Scientist: The target is an IrrE N-terminal-like domain-containing protein: MSSNKIKKAVENLKATYNTNNPFVICEHLGITVRERNFNETRKAYFVSIYGQPSITINSNYIEKSKNILCAHELGHIILGHTGVNNFESENQEAEREANLFALYMLFDEDDFDMKFENMTSYLIKYTLDRNIKLASKY

The starting minibinder is: MLNEQDAREVVDIAKLIASLSEEDGFVLFMMVYLRIRKKGDEELLDFFLEVTYMALKYKYEHGDQGSDDTDVRLH

Backbone model:
């Protein structure tokens, strides 16, 4: 999917629900989102049974991190990523798309020296990952 | 310690619990619940409870008909 299509999908959600908060967007969409206290380094998990999605976020992460994790999973749902991809390259593209979705939702493109559409998959992931922090360490 | 294989096995168990009679479903649920609780794996327990709730809720709302779409992602 092109970066422009992903950007427009994010803009539509923000405009429709008047927020960039992925938890609030999930609530409006009827997508279950939970926070749970895990003792491990598990950041999040997603499960869909009978096509019914549920997102679980580790509550021990800081607020910005929880929003990134939620937006990443929301990105998979909105962009139609299902378990039908059995090739690693297609899984890598789905991850790039979900990361780019999270970037458009939660970051201001004007704060960067380049357009998000010009970022490599690695740079997109790096930008998100440097904001993934446990609250217990700060 | 939740891994993808355990997660998919637990999803299969949750679907089985939901497909059984109420009595047999409860027995299987309790057997699996107690086994996971004995291991002390909080993540696996939470995942099992969530997917079992989802499967039971779906059966209550839609009966035995519908797609068998399943997907799992761990981060």
């Amino acid at each position: 999917m092109s970066s422009n299509k992903i950007k427009k999908a994010v803009e539509n959600l923000k405009a429709t629900y008047n927020t960039n908060n992925p938890f609030v967007i999930c609530e409006h969409l009827g997508i279950t989102v939970r926070e749970r206290n895990f003792n491990e380094t598990r950041k999040a998990y997603f499960v869909s049974i009978y096509g019914q999605p549920s997102i679980t976020i580790n509550s021990n992460y800081i607020e910005k991190s929880k929003n990134i994790l939620c937006a990443h999973e929301l990105g998979h749902i909105i962009l139609g990523h299902t378990g039908v991809n059995n090739f690693e390259s297609e899984n890598q593209e789905a991850e790039r798309e979900a990361n780019l979705f999270a970037l458009y939702m939660l970051f201001d493109e004007d704060d960067f020296d380049m357009k998000f559409e010009n970022m490599t998959s690695y740079l997109i992931k790096y930008t998100l990952d440097r904001n993934i922090k446990l609250a217990s360490k700060y | 310690m939740l891994n993808e294989q355990d997660a998919r096995e637990v999803v299969d168990i949750a679907k089985l619990i939901a497909s059984l009679s109420e009595e047999d479903g409860f027995v299987l649920f309790m057997m699996v619940y107690l086994r996971i609780r004995k291991k002390g794996d909080e993540e696996l327990l939470d995942f099992f409870l969530e997917v079992t709730y989802m499967a039971l809720k779906y059966k209550y709302e839609h009966g035995d008909q519908g797609s068998d779409d399943t997907d799992v992602r761990l981060h």

All structures and binding effects here are model predictions, so experiments might show something different.

What does Glu42Asp, in the binder's third helix, do?

Colleague: Predicted binding is unchanged. Glu42 only grazes target Asn37, and the shorter aspartate makes no lasting contact, so there seems little to lose. The parent sequence stays.

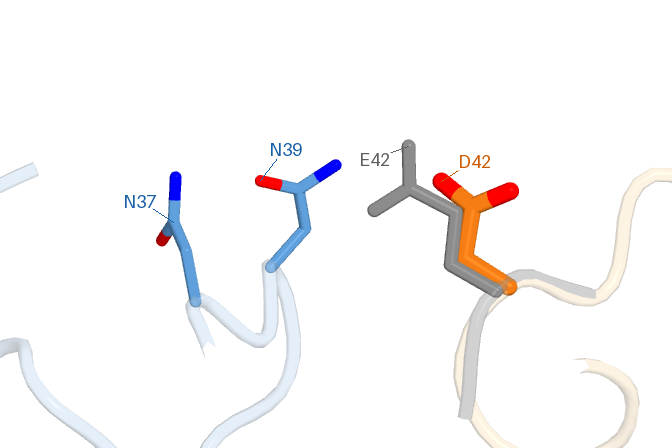
Glu42Asp, with the old side chain gray, the new one orange, and target Asn37 and Asn39 blue. Only one of the repeated predictions is pictured each time, with dashes for its possible hydrogen bonds; the discussion ignores those that don't recur across predictions.

Scientist: And Asp69Asn, in the loop before the binder's strand?

Colleague: It ranks about level and is not kept. Both residues hydrogen-bond to target Tyr50 and Gly51 backbone to backbone, which needs no side-chain charge.

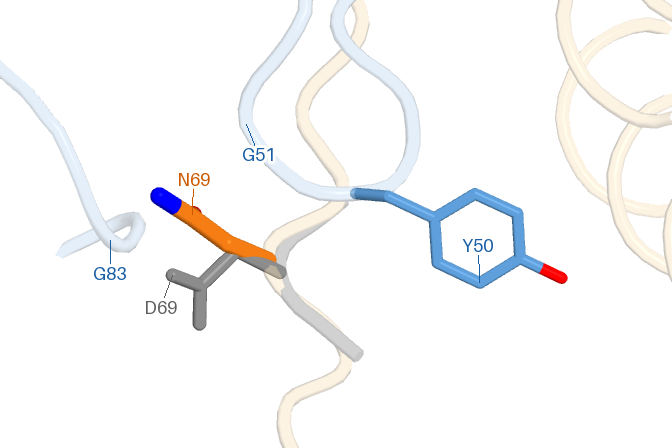
Asp69Asn beside target Tyr50, Gly51 and Gly83.

Scientist: What about Glu42Asp/Asp69Lys?

Colleague: Predicted binding is again unchanged, as is the parent sequence. Asp42 has no stable partner, while Lys69 retains both backbone bonds despite reversing the charge.

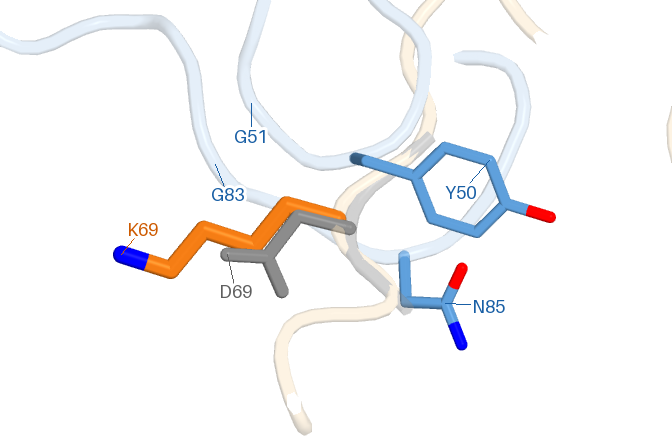
Asp69Lys near target Tyr50, Gly51 and Asn85.

Scientist: How does Val51Thr, in the third helix, fare?

Colleague: It ranks about the same and is set aside. Threonine is polar but shaped like valine, and rests against the same target residues, Val47 and Ile49.

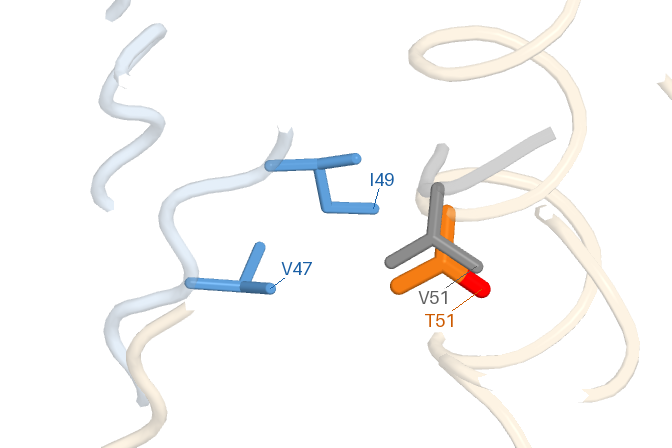
Val51Thr with target Val47 and Ile49.

Scientist: And Arg73Lys, on the binder's strand?

Colleague: Predicted binding is unchanged, so arginine stays. Lysine loses the salt bridge to target Glu73, but keeps the backbone bond to Phe46, still lies against Phe46 and His76, and adds His81.

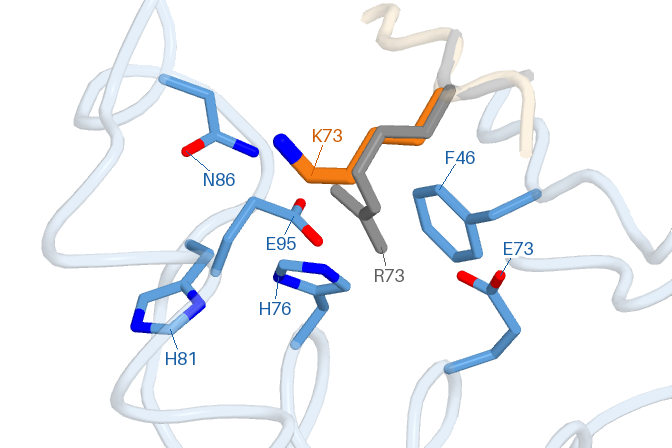
Arg73Lys among target Phe46, Glu73, His76 and His81.

Scientist: What does Glu50Asn do in the third helix?

Colleague: This candidate ranks higher and becomes the parent sequence. Glutamate forms a salt bridge with target Arg34 and a hydrogen bond with Ser54. Asparagine stays against Arg34 but hydrogen-bonds to target Tyr45 instead. Elsewhere, binder Arg8 and Val11 meet target Phe87, and binder Thr70 gains a backbone bond to target Asn85. The shorter, neutral side chain may let the binder settle better.

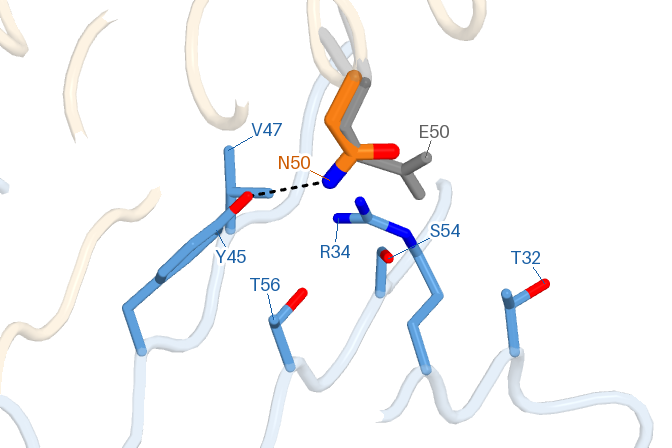
Glu50Asn with target Arg34, Tyr45 and Ser54.

Scientist: What about Asp71Thr, on the strand?

Colleague: It ranks level with the new parent sequence and is not kept. The backbone pairing with target Ser48 persists, while added contact with Thr82 and a hydrogen bond to Gly83 bring no evident benefit.

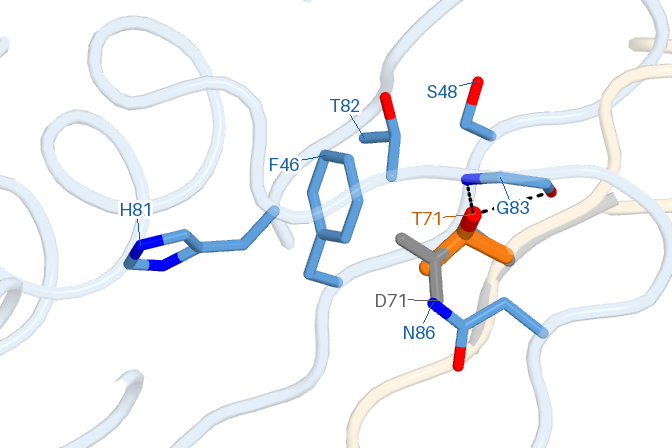
Asp71Thr near target Ser48, Thr82 and Gly83.

Scientist: And Glu43Ala, in the third helix?

Colleague: Predicted binding is improved, and the replacement is carried forward. Alanine gives up the salt bridge to target Arg42 yet still nestles against Phe38 and Arg42. Binder Glu42 and Asn50 gain hydrogen bonds to target Asn39 and Ser54, respectively, suggesting that a small residue here helps seat the helix.

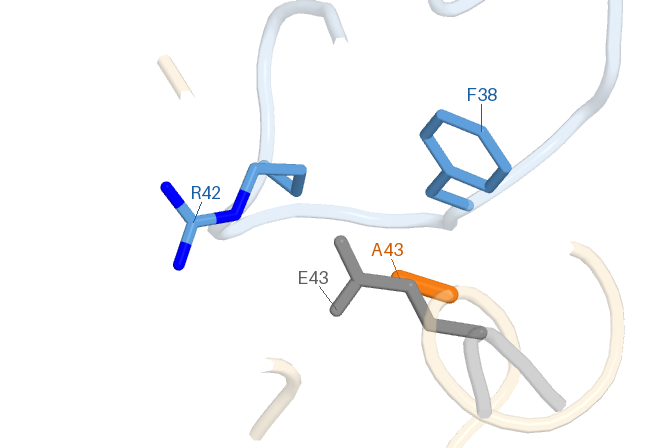
Glu43Ala beside target Phe38 and Arg42.

Scientist: How does Arg73Phe fare?

Colleague: It ranks lower and is dropped. The ring keeps contact with target Phe46 and His76 and adds His81 and Asn86, but loses the Glu73 salt bridge. Lysine loses that bridge without penalty, so the cost may lie in giving up positive charge or flexibility.

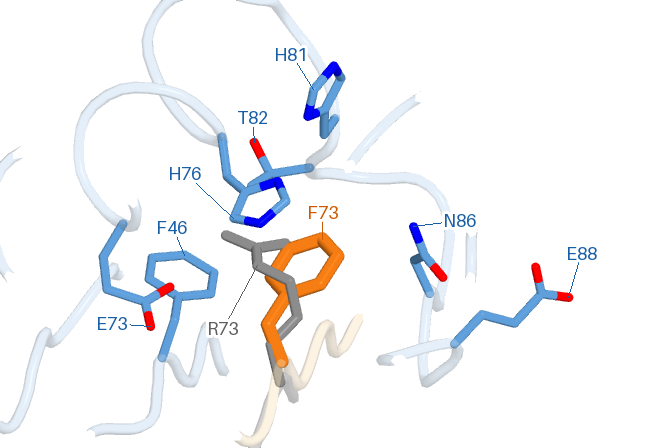
Arg73Phe among target Phe46, Glu73, His76 and His81.

Scientist: What does Asp71Glu do?

Colleague: Predicted binding is unchanged, and aspartate stays. The longer acid reaches target Thr82 while preserving the Phe46 contact and the Ser48 backbone pairing.

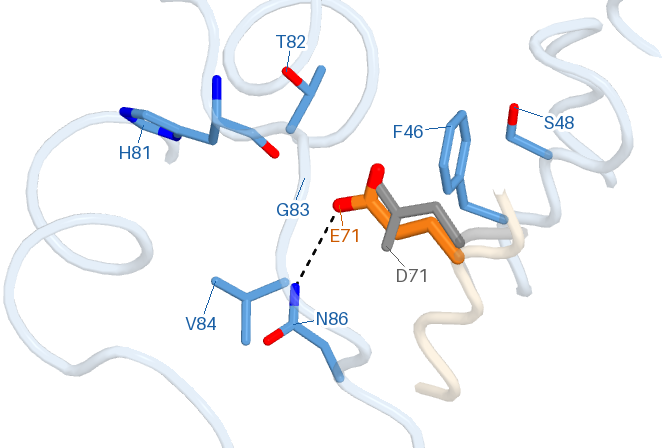
Asp71Glu with target Phe46, Ser48 and Thr82.

Scientist: And Glu42Ile/Asp71Thr?

Colleague: The pair ranks about the same and is not adopted. Ile42 still touches target Phe38 but loses the hydrogen bond to Asn39. Thr71 adds contacts with target Thr82, Gly83 and Asn86, while binder Arg73 loses its salt bridge.

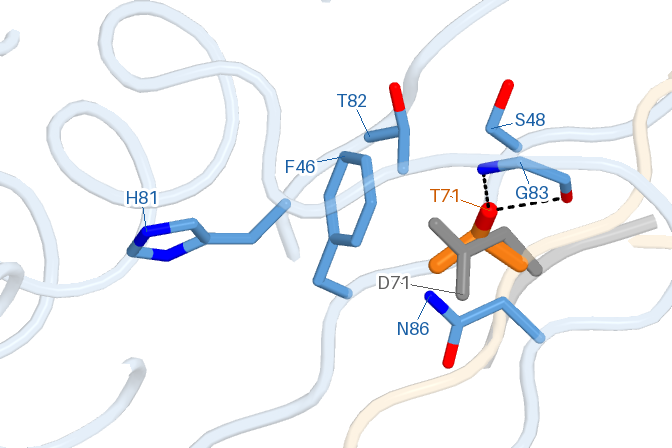
Asp71Thr beside target Thr82, Gly83 and Asn86.

Scientist: What about Leu74Asn, on the strand?

Colleague: Predicted binding is sharply reduced, so leucine stays. Leucine leans on target Arg42, whereas asparagine finds no steady partner. The binder shifts position, losing hydrogen bonds to target Ser54 and Tyr50. A nonpolar side chain here may help hold the strand in place.

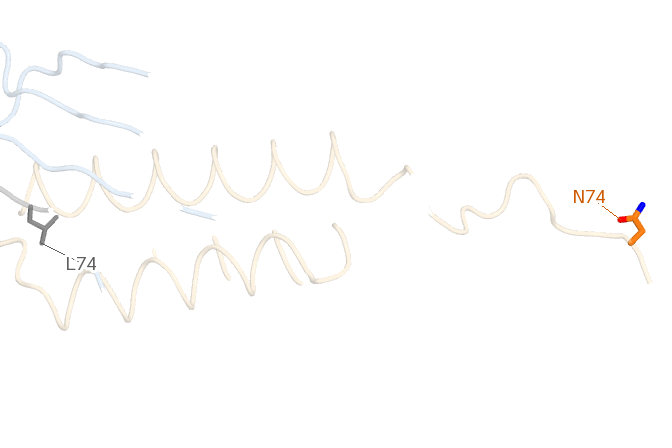
Leu74Asn, with the old binder overlaid on the new pose.

Scientist: And Asp71Thr alone, on the current parent sequence?

Colleague: It again ranks level and is left out. Threonine picks up target Thr82, Gly83 and Asn86, but the salt bridge between binder Arg73 and target Glu73 disappears. The changes may simply balance out.

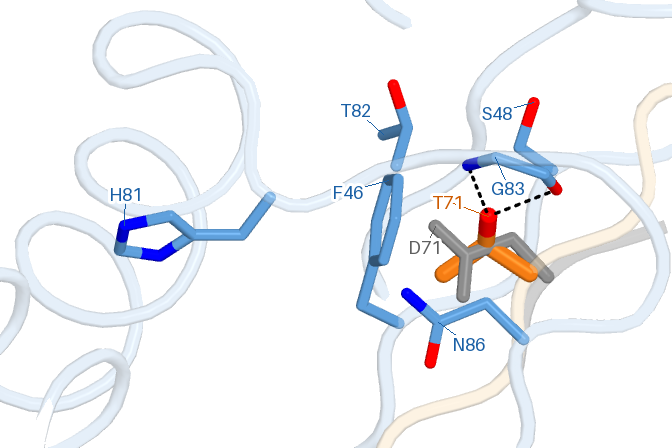
Asp71Thr with target Phe46, Thr82, Gly83 and Asn86.

Scientist: What does Ala7Thr do in the first helix?

Colleague: Predicted binding is unchanged, and alanine remains. Either residue only brushes target Phe87, so this position seems peripheral.

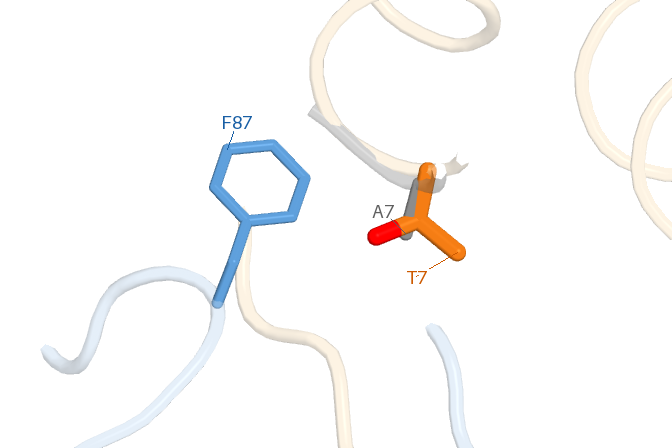
Ala7Thr near target Phe87.

Scientist: How about Glu42Met/His75Tyr, changing the third helix and the strand's end?

Colleague: This candidate ranks higher, and both replacements enter the parent sequence. Met42 loses glutamate's hydrogen bond but spreads across target Asn37, Phe38 and Asn39. Tyr75 keeps the backbone pairing with target Lys43 and Ala44, gives up hydrogen bonds to Arg42 and Glu73, and reaches Leu69 as well as Ala44 and His72. Broader nonpolar contact may explain the gain, but neither replacement appears alone, so neither can take the credit.

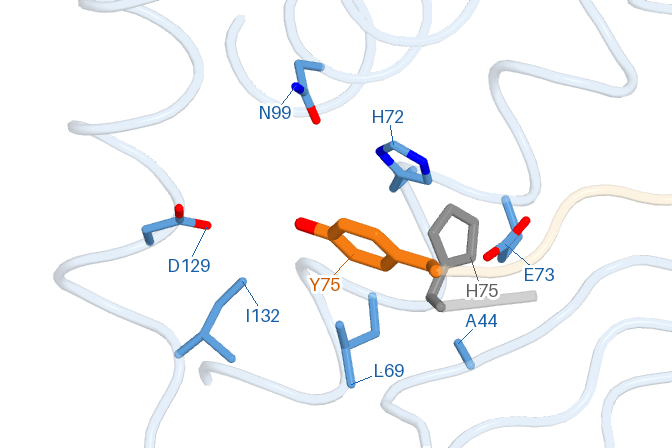
His75Tyr among target Ala44, Leu69, His72 and Glu73.

Scientist: And Thr70Ser, on the strand?

Colleague: It ranks far lower and is discarded. Threonine sits against target Val84, while serine, lacking the methyl group, touches Ile49 instead. Binder Arg8 also loses target Val84, and binder Met42 loses target Phe38. That methyl may support the wider arrangement.

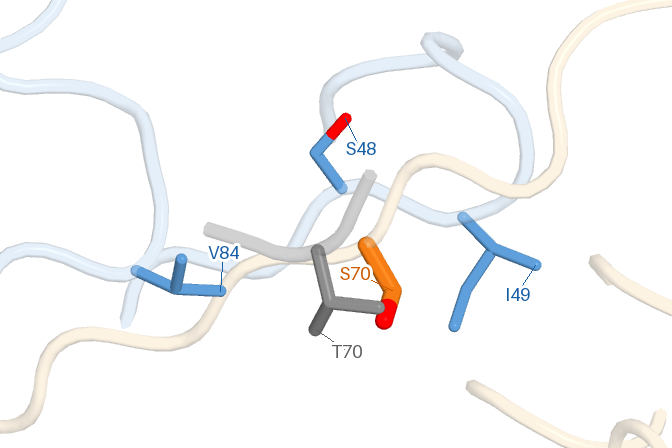
Thr70Ser with target Ser48, Ile49 and Val84.

Scientist: What about Leu74Met?

Colleague: Predicted binding is greatly reduced, and the parent sequence stands. Methionine contacts target Tyr45 rather than Arg42, and binder Met42 and Asp46 both lose target Phe38. Taken with the asparagine result, this suggests that leucine's branched shape matters along with its nonpolar character.

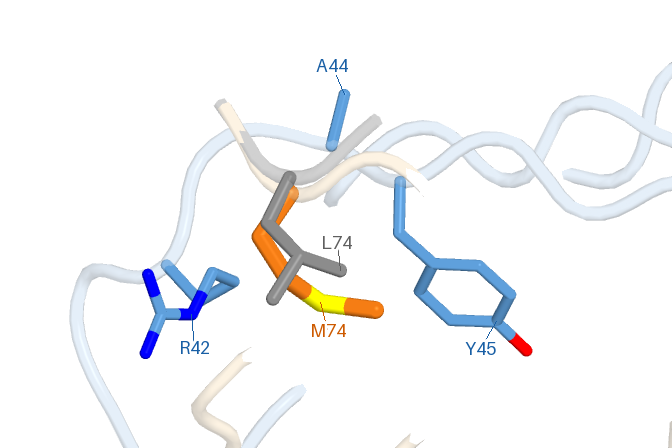
Leu74Met beside target Arg42, Ala44 and Tyr45.

Scientist: And Leu2Phe, in the binder's opening loop?

Colleague: It ranks higher and is kept. Both residues make a backbone hydrogen bond to target Arg42, and the only new contact is binder Met1 against that arginine. The ring has no clear partner, so the contacts do not fully explain the gain.

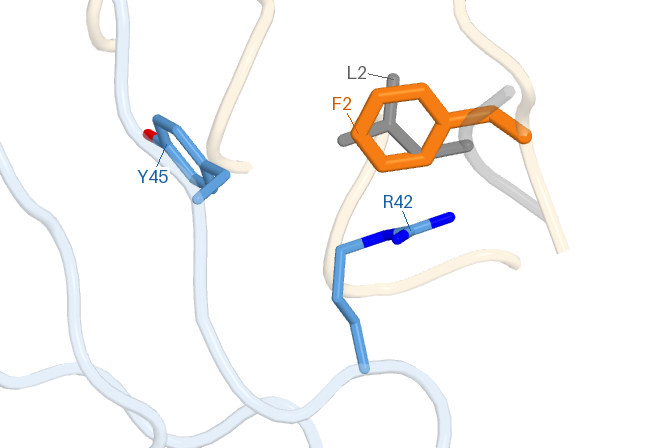
Leu2Phe near target Arg42 and Tyr45.

Scientist: Which design is best overall?

Colleague: The one carrying Leu2Phe/Glu42Met/Glu43Ala/Glu50Asn/His75Tyr. It ranks far higher than the start, with a confidently predicted interface: MFNEQDAREVVDIAKLIASLSEEDGFVLFMMVYLRIRKKGDMALLDFFLNVTYMALKYKYEHGDQGSDDTDVRLY

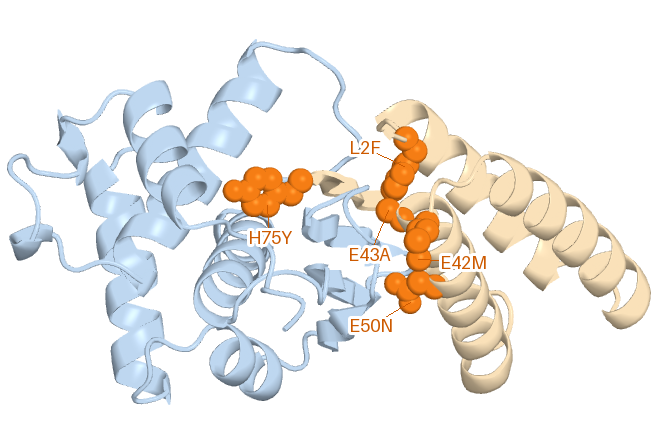
The final complex, with the target pale blue, the binder pale orange and the replaced side chains as orange spheres.

Scientist: What does this target want from a binder?

Colleague: The predictions favor a strand whose positions 71, 73 and 75 pair with the target backbone at Ser48, Phe46, Ala44 and Lys43. On that binder strand they prefer threonine at 70, leucine at 74 and a flexible, positive side chain at 73.

Alongside it, binder Phe47, Val51, Met54 and Tyr58 cover the largely nonpolar surface formed by target Tyr45, Val47, Ile49 and Tyr50, though only position 51 is varied here. On this helix, small alanine at 43 and neutral asparagine at 50 outrank glutamates that form salt bridges. Methionine at 42 with tyrosine at 75 is favored as a pair, and so is phenylalanine at 2 on its own.

Binder positions 7, 51, 69 and 71 tolerate the replacements tried. The ones to avoid are phenylalanine at 73 and, above all, serine at 70 and asparagine or methionine at 74, where even a conservative change can sharply reduce predicted binding.